A minibinder against a glyoxalase-like domain protein from Aquisphaera

An isoleucine on a strand of this glyoxalase-like domain protein from Aquisphaera offers a hydrophobic foothold, with arginines and a small glycine-containing loop nearby. All structures and outcomes described here are computational predictions, untested by experiment.

Target sequence: MIHPETTPAPTTDIPGPDLFMTVIRVADWQASLRWYADVLGLLPIRTDPTRGFALLAAGTGRLALQSRRAGEPNARACDLPRLVFLVPDADAEYRRLAARGVSVTPPAENTRESYLEIRLHDPDGIPLSLFSWTSPDADPTARPGD

Starting binder, 64 residues: SSEEAAKRLKEILKEPLGEYLKRQIGEEQLEELYEFLKDEEGRKLTKEYFKRRPPEFYEEYLNQ

Predicted structure:
């Protein structure tokens, strides 16, 4: 007989999983750390040189860089995830990056979804998007409680 | 002394830089940064980051 005082209610109040970080495999974790810090402004918050690992803060998220081992094959391009970053002004990011000689696509507007997007690749060919909302009403996080 | 230096740096980061960073990253990531700054490598990488991307108030820190 099971003691009844501890029978749990249905567990709908348990939080679902929280995406803690994204790990990408890179050829050289130190080079990628510098690239993400310089190009995207991501802040390093941990390194483990013995594992070839760096962790970068990305807003409320985390991007982890893990060096590939010797002999580890590169992923195929069609198997790479696209990393999508929200920025305050994608056109300003375009001008900044283009002025630094970064290969980046010109701003493309999606008027139906109300965003502006630019695209580039990291040193390992991982596709990146930087986007901004073109309307305050499109931003689902705008002004809590409004 | 090493512990005192880390505490001093954490206090500096809580004043103007901490407020700046709270707008840029999550509070949990900021606490991870504080732990990172206990290591010499963490302090070096953070200093280099802000030398390249100085907020206005950070110039005084870089000149020390």
């Amino acid at each position: 007989m099971i003691h009844p005082e501890t029978t749990p209610a249905p567990t709908t109040d348990i939080p679902g999983p929280d995406l803690f970080m994204t790990v990408i495999r890179v050829a050289d974790w130190q080079a990628s750390l510098r690239w993400y810090a310089d190009v995207l402004g991501l802040l390093p918050i941990r390194t483990d040189p013995t594992r070839g690992f760096a962790l970068l803060a990305a807003g409320t998220g985390r991007l982890a860089l893990q060096s590939r081992r010797a002999g580890e094959p590169n992923a195929r391009a069609c198997d790479l995830p696209r990393l999508v970053f929200l920025v305050p002004d994608a056109d300003a990011e375009y001008r900044r990056l283009a002025a630094r000689g970064v290969s980046v696509t010109p701003p493309a507007e999606n008027t139906r979804e109300s965003y502006l997007e630019i695209r580039l690749h990291d040193p390992d060919g991982i596709p990146l998007s930087l986007f901004s909302w073109t309307s305050p009403d499109a931003d689902p996080t705008a002004r809590p409680g409004d | 002394s090493s512990e005192e230096a880390a505490k001093r740096l954490k206090e500096i980061l809580k004043e103007p830089l901490g407020e700046y960073l709270k707008r840029q990253i999550g509070e949990e990531q900021l606490e991870e940064l504080y732990e990172f700054l206990k290591d010499e490598e963490g302090r070096k990488l953070t200093k280099e980051y802000f030398k390249r991307r100085p907020p206005e108030f950070y110039e005084e820190y870089l000149n020390q």

The binder's helix 3 lies over target I45 and the neighbouring strand residues, while helix 4 reaches target D38 and G41. Each mutant is made from the incumbent, the best design so far, and compared with it.

The first mutant combines L45I and R53K in helix 4, and the modelled interface deteriorates sharply. In the incumbent, binder L45 only grazes target T47, while binder R53 rests on target G41, near the like charge of target R96. The mutant cannot be placed reliably, and the two mutations cannot be judged apart.

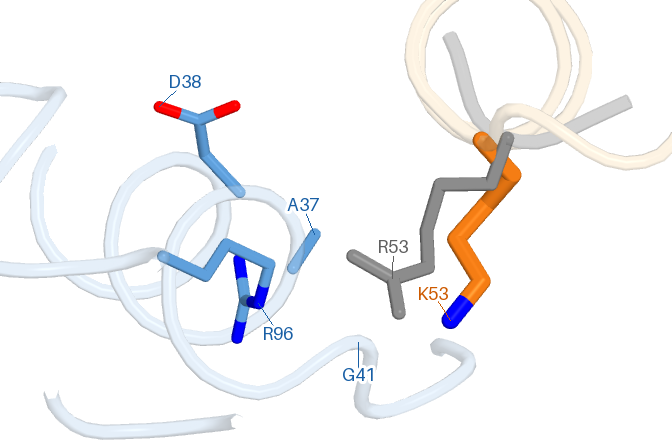
R53K near target D38, G41 and R96, with the old side chain in gray, the new one in orange and target residues in blue. Only one of the repeated predictions is pictured each time, with dashes for its possible hydrogen bonds; only those that persist from model to model count as bonds in the text.

R53Y is predicted to be strongly deleterious. Tyrosine removes the positive charge near target R96, yet no dependable binding mode emerges. The arginine's fit against target G41 may matter more than any repulsion.

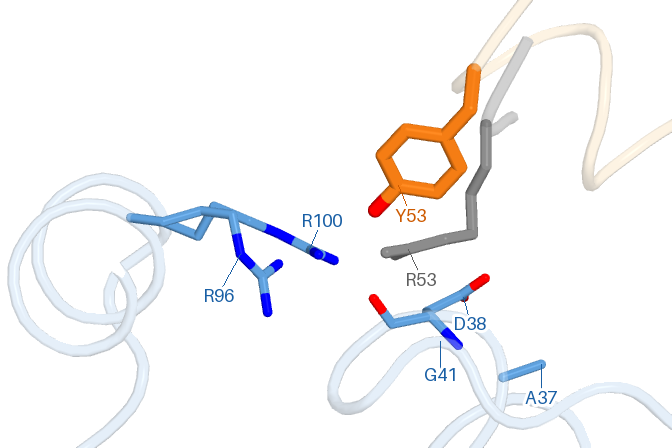
R53Y overlaid on the incumbent's pose, near target D38, G41, R96 and R100.

With L45H, the modelled interface deteriorates greatly and the binder's position becomes uncertain. The leucine's faint contact with target T47 hardly explains this, though a polar ring might disturb packing within the binder.

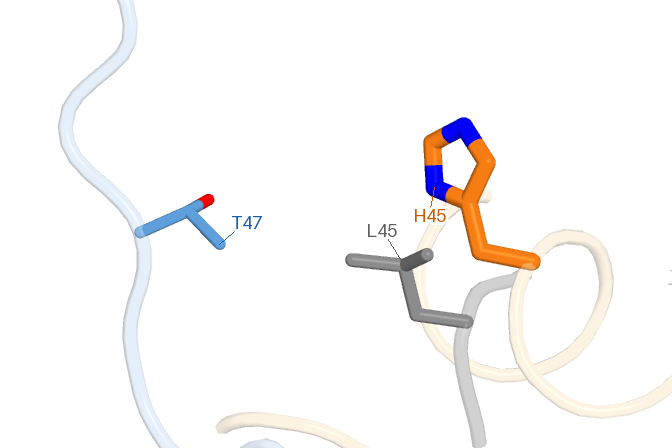
L45H overlaid on the incumbent's pose, beside target T47.

F36W, in helix 3, is predicted to be highly deleterious. Binder F36 lies across target P44, I45, R46 and T47. Tryptophan keeps the aromatic character but gives no trustworthy complex, perhaps because its larger ring fits this stretch of strand poorly.

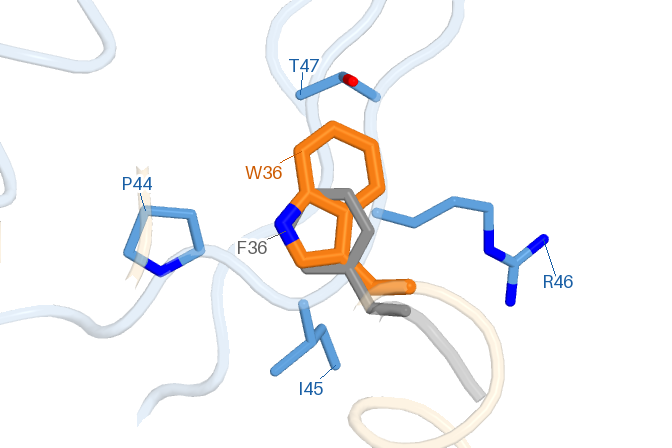
F36W overlaid on the incumbent's pose, against target P44, I45, R46 and T47.

Q24K, in helix 2, is predicted to be beneficial. The glutamine brushes target G59, and the lysine only skims target G41, G59 and T60. Elsewhere, binder I25 gains contact with target L43, and binder Q29 hydrogen bonds to the target G59 backbone in place of binder G26. Binder E32 loses its salt bridge to target R62, and binder L33 leaves target L43. The benefit may come from this reseating more than from the lysine's own contacts. Q24K is carried forward.

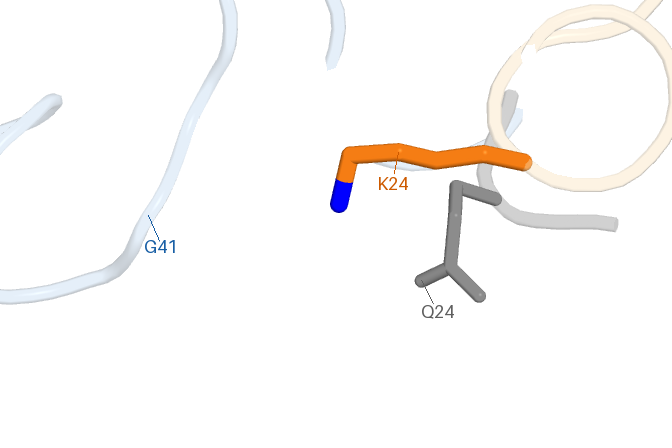
Q24K, with target G41.

Pairing E28D with Q29L in helix 3 makes the modelled interface deteriorate severely, leaving no reliable pose. Binder E28 forms a salt bridge with target R62. Binder Q29 sits against target I45, A57, T60 and R62 and hydrogen bonds to the backbone of target G59, T60 and G61. Aspartate has less reach and leucine's side chain cannot hydrogen bond, so either could be responsible.

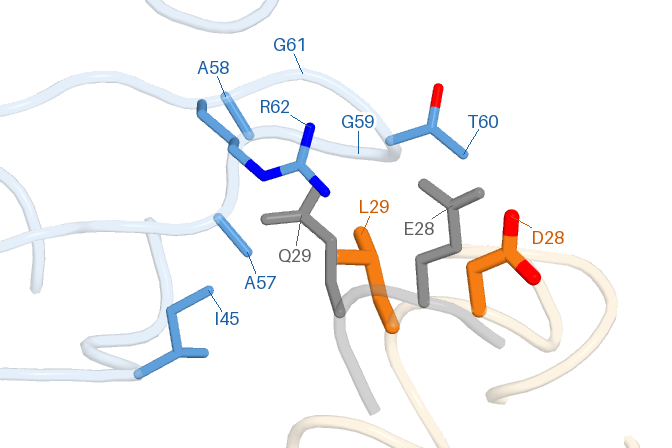
Q29L and E28D overlaid on the incumbent's pose, near target I45, A57, G59, T60 and R62.

K24L with L45V is predicted to be very deleterious. Binder K24 lies at the fringe of the target loop, and binder L45 now packs against target L33. Valine is shorter and less suited to a helix, but its share in the loss of a well-defined complex is unknown.

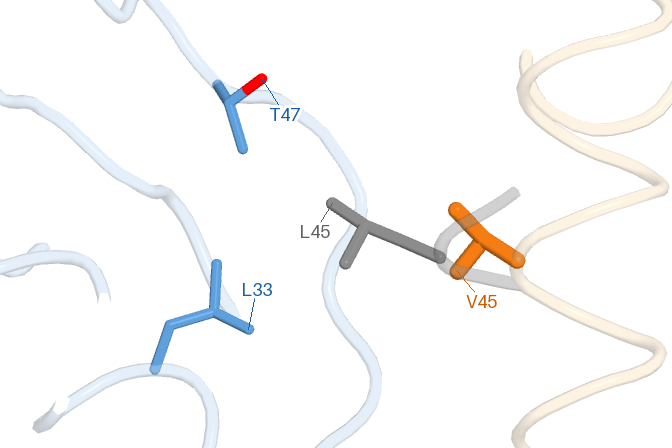
L45V overlaid on the incumbent's pose, near target L33 and T47.

With Y20E and Q29N together, the modelled interface improves. Binder position 20, in helix 2, has no persistent target contact before or after. Binder N29 keeps the hydrogen bonds to the target G59, T60 and G61 backbone, stops packing against T60, and adds a hydrogen bond to target R62. Binder E32 gains packing on target R46, and binder F50 replaces I25 against target L43. The shorter amide plausibly suits the loop, although its effect is not separated from that of Y20E. Both mutations join the incumbent.

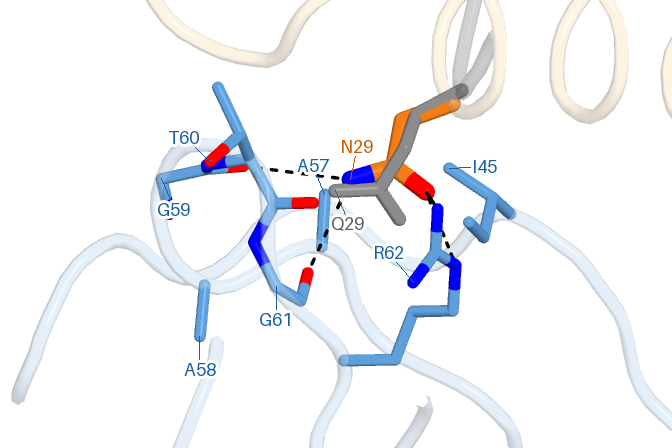
Q29N among target I45, A57, G59, T60, G61 and R62.

For E28T with R52K, the modelled interface deteriorates drastically, with no credible placement. Binder E28 pairs with target R62, and binder R52, in helix 4, with target D38. Threonine cannot form a salt bridge and lysine offers a different geometry from arginine, so either ion pair may be at issue.

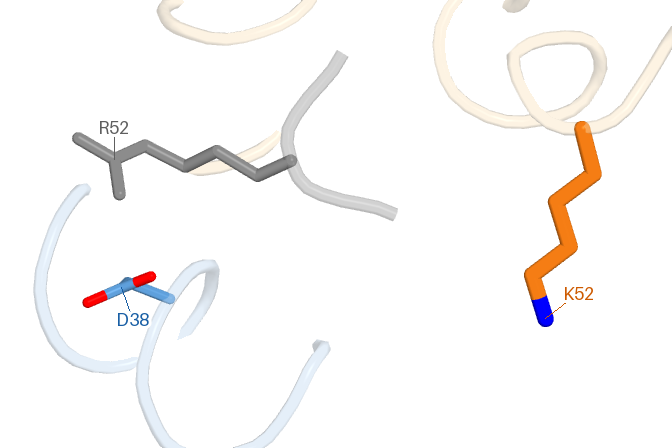
R52K overlaid on the incumbent's pose, beside target D38.

R53Q is predicted to be strongly deleterious. By now binder R53 hydrogen bonds to the target D38 backbone as well as resting on target G41. The glutamine mutant has no dependable pose, possibly because its shorter, neutral side chain cannot do both.

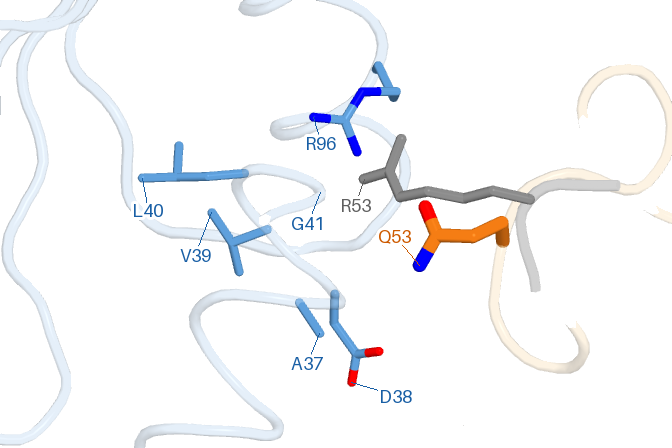
R53Q near target A37, D38, G41 and R96.

F36Y causes the modelled interface to deteriorate sharply. It adds just a hydroxyl to the ring covering target P44 through T47, yet the binder can no longer be positioned with confidence. The spot may leave little room for an extra polar group.

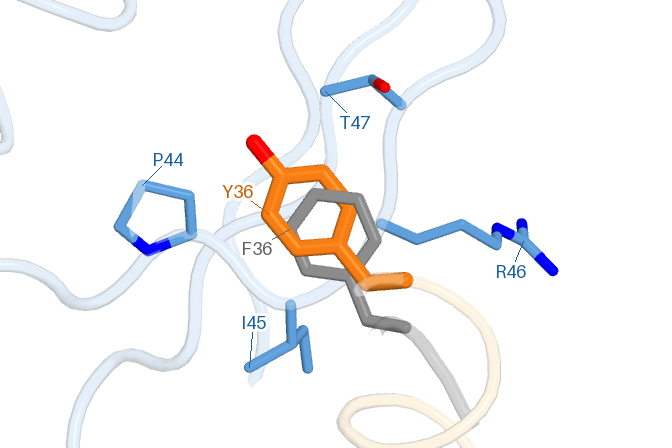
F36Y overlaid on the incumbent's pose, against target P44, I45, R46 and T47.

E32V, in helix 3, is predicted to be highly deleterious. The glutamate lies against target I45 and R46 and forms a salt bridge with the latter. Valine lacks both the reach and the charge, which may be why no convincing complex forms.

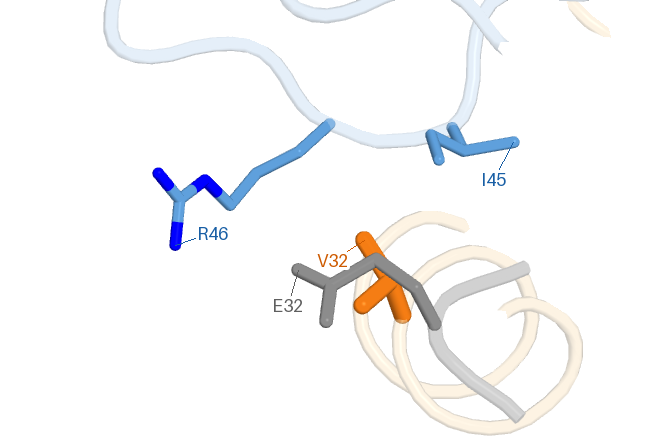
E32V overlaid on the incumbent's pose, beside target I45 and R46.

When N29Q accompanies R53Q, the modelled interface deteriorates greatly and the pose is unresolved. The mutations alter the binder's hydrogen-bonding residues at the target loop and at target D38. Since R53Q alone has a similarly large effect, this says little about glutamine at position 29.

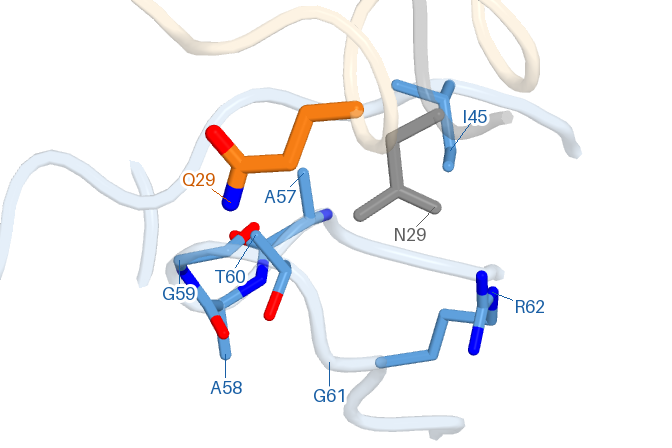
N29Q overlaid on the incumbent's pose, near target I45, A57, G59, T60 and R62.

R53W is predicted to be very deleterious. The binder shifts, and the tryptophan settles on target L43, giving up the arginine's contacts with target D38 and G41. Binder Y49 loses its packing and backbone hydrogen bond at target G41 and meets target L33 and R34, while binder E32 stops packing on target R46. The new hydrophobic contact apparently cannot make up for the displacement.

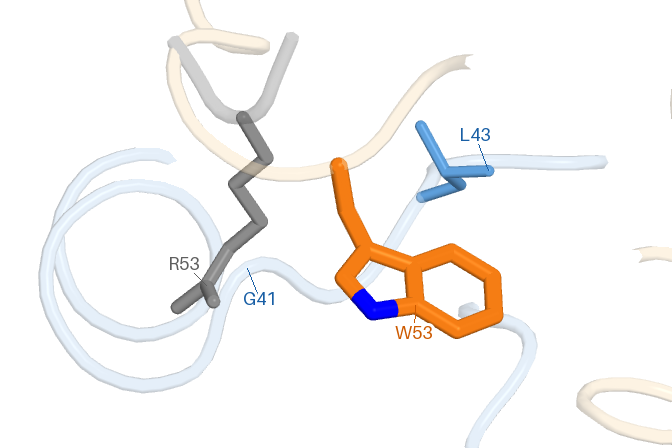
R53W with target G41 and L43, the incumbent overlaid on the new pose.

With K24N, the modelled interface deteriorates substantially. Where the lysine skims target G59 and T60, the asparagine makes a backbone-to-backbone hydrogen bond with G59. Binder I25 and R52 gain contact with target L43 and R34, respectively. However, binder N29 loses its hydrogen bond to target T60, and binder E32 and L45 lose their packing on target R46 and L33. The new bond seems to come at the expense of the wider fit.

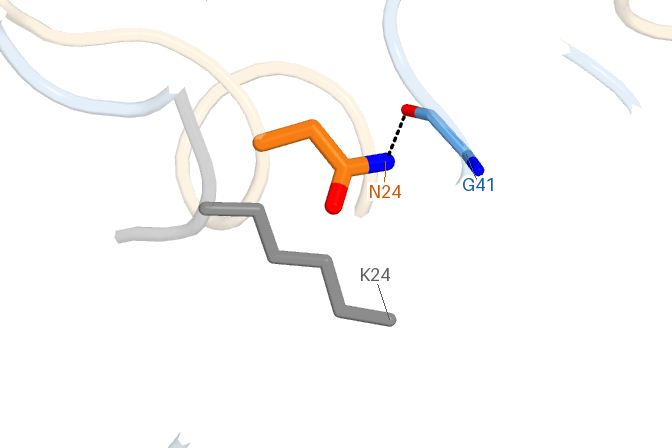
K24N with target G41, the incumbent overlaid on the new pose.

P54Q, in the loop after helix 4, is predicted to be beneficial. Neither residue makes lasting contact with the target, and the packing of binder L33 on target I45 and of binder F50 on target L43 is lost. The contacts do not explain the gain, though replacing proline could free the backbone beside binder R53. This mutant becomes the incumbent.

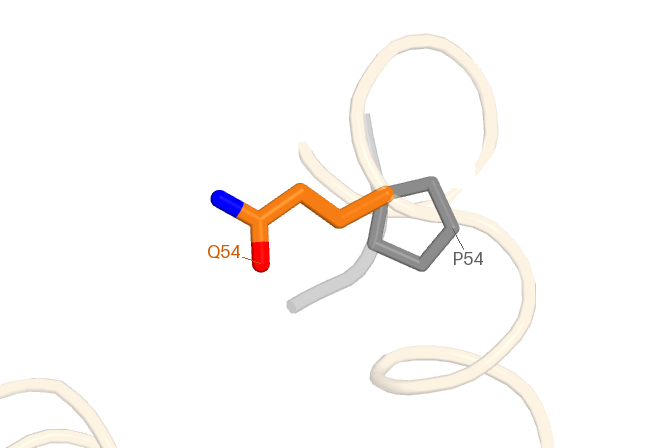
P54Q, with no target residue close enough to be drawn.

I25D, in helix 2, is predicted to be severely deleterious. The isoleucine rests on target A57, and aspartate yields no reliable complex. Placing a charge against this small nonpolar surface is probably costly.

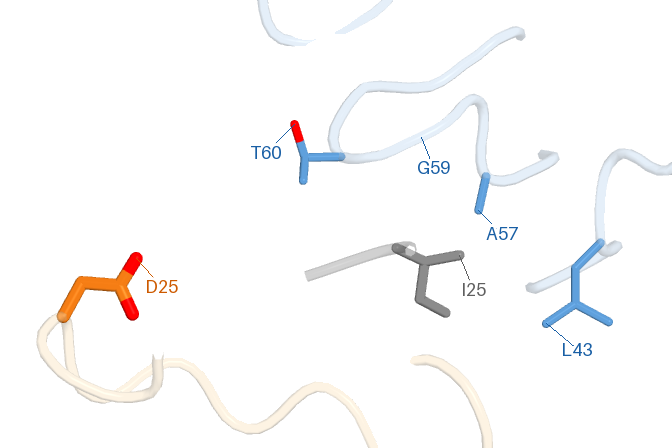
I25D overlaid on the incumbent's pose, near target L43, A57, G59 and T60.

With F36K, the modelled interface deteriorates drastically and the binder has no settled position. Lysine removes the flat ring from target P44 through T47 and brings a positive charge toward target R46. Taken with the tryptophan and tyrosine mutants, this suggests a need for phenylalanine's particular size and nonpolar shape.

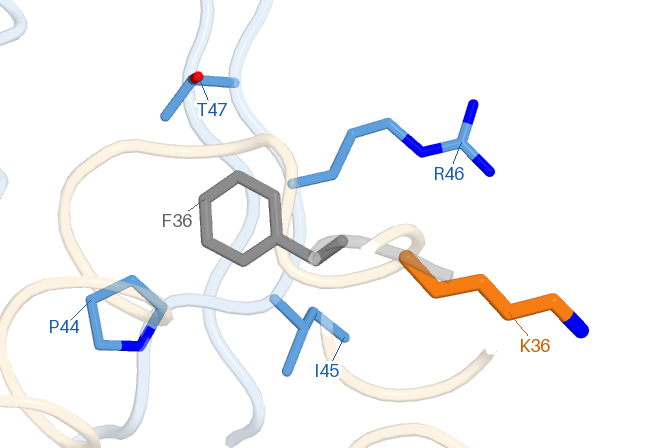
F36K overlaid on the incumbent's pose, against target P44, I45, R46 and T47.

The best design carries Y20E, Q24K, Q29N and P54Q. Its modelled interface is confident and greatly improved over the start.

Final sequence: SSEEAAKRLKEILKEPLGEELKRKIGEENLEELYEFLKDEEGRKLTKEYFKRRQPEFYEEYLNQ

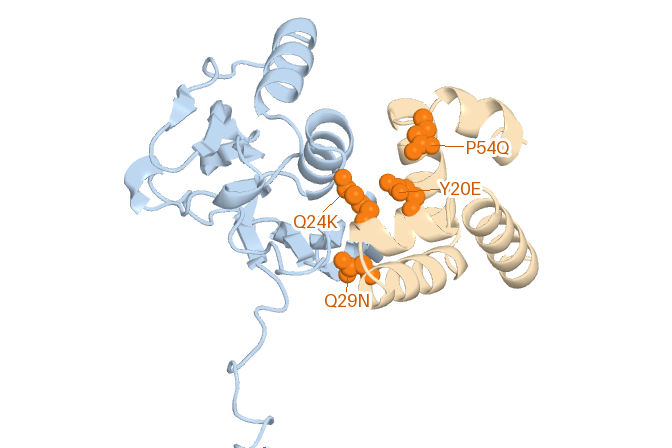
The final complex, with the target in pale blue, the binder in pale orange and side chains that differ from the start as orange spheres.

The predictions favor a binder that covers the target's exposed strand with closely fitting nonpolar side chains: F36 over target P44 through T47, I25 on target A57, and leucines at binder positions 33 and 45 on target L43 and L33. Binder position 29 appears to need an amide for the target G59 to G61 backbone, with asparagine also bonding to target R62. Glutamates at binder positions 28 and 32 meet target R62 and R46. In helix 4, Y49 hydrogen bonds to the target G41 backbone, and arginine is preferred at position 53, where it reaches the target D38 backbone despite nearby target R96 and R100.

At the margins, the predictions favor binder K24 and Q54. They argue against larger or more polar replacements for F36, aspartate at 25, histidine at 45, valine at 32, asparagine at 24, and trading R53 for an aromatic residue or glutamine simply to remove a like charge.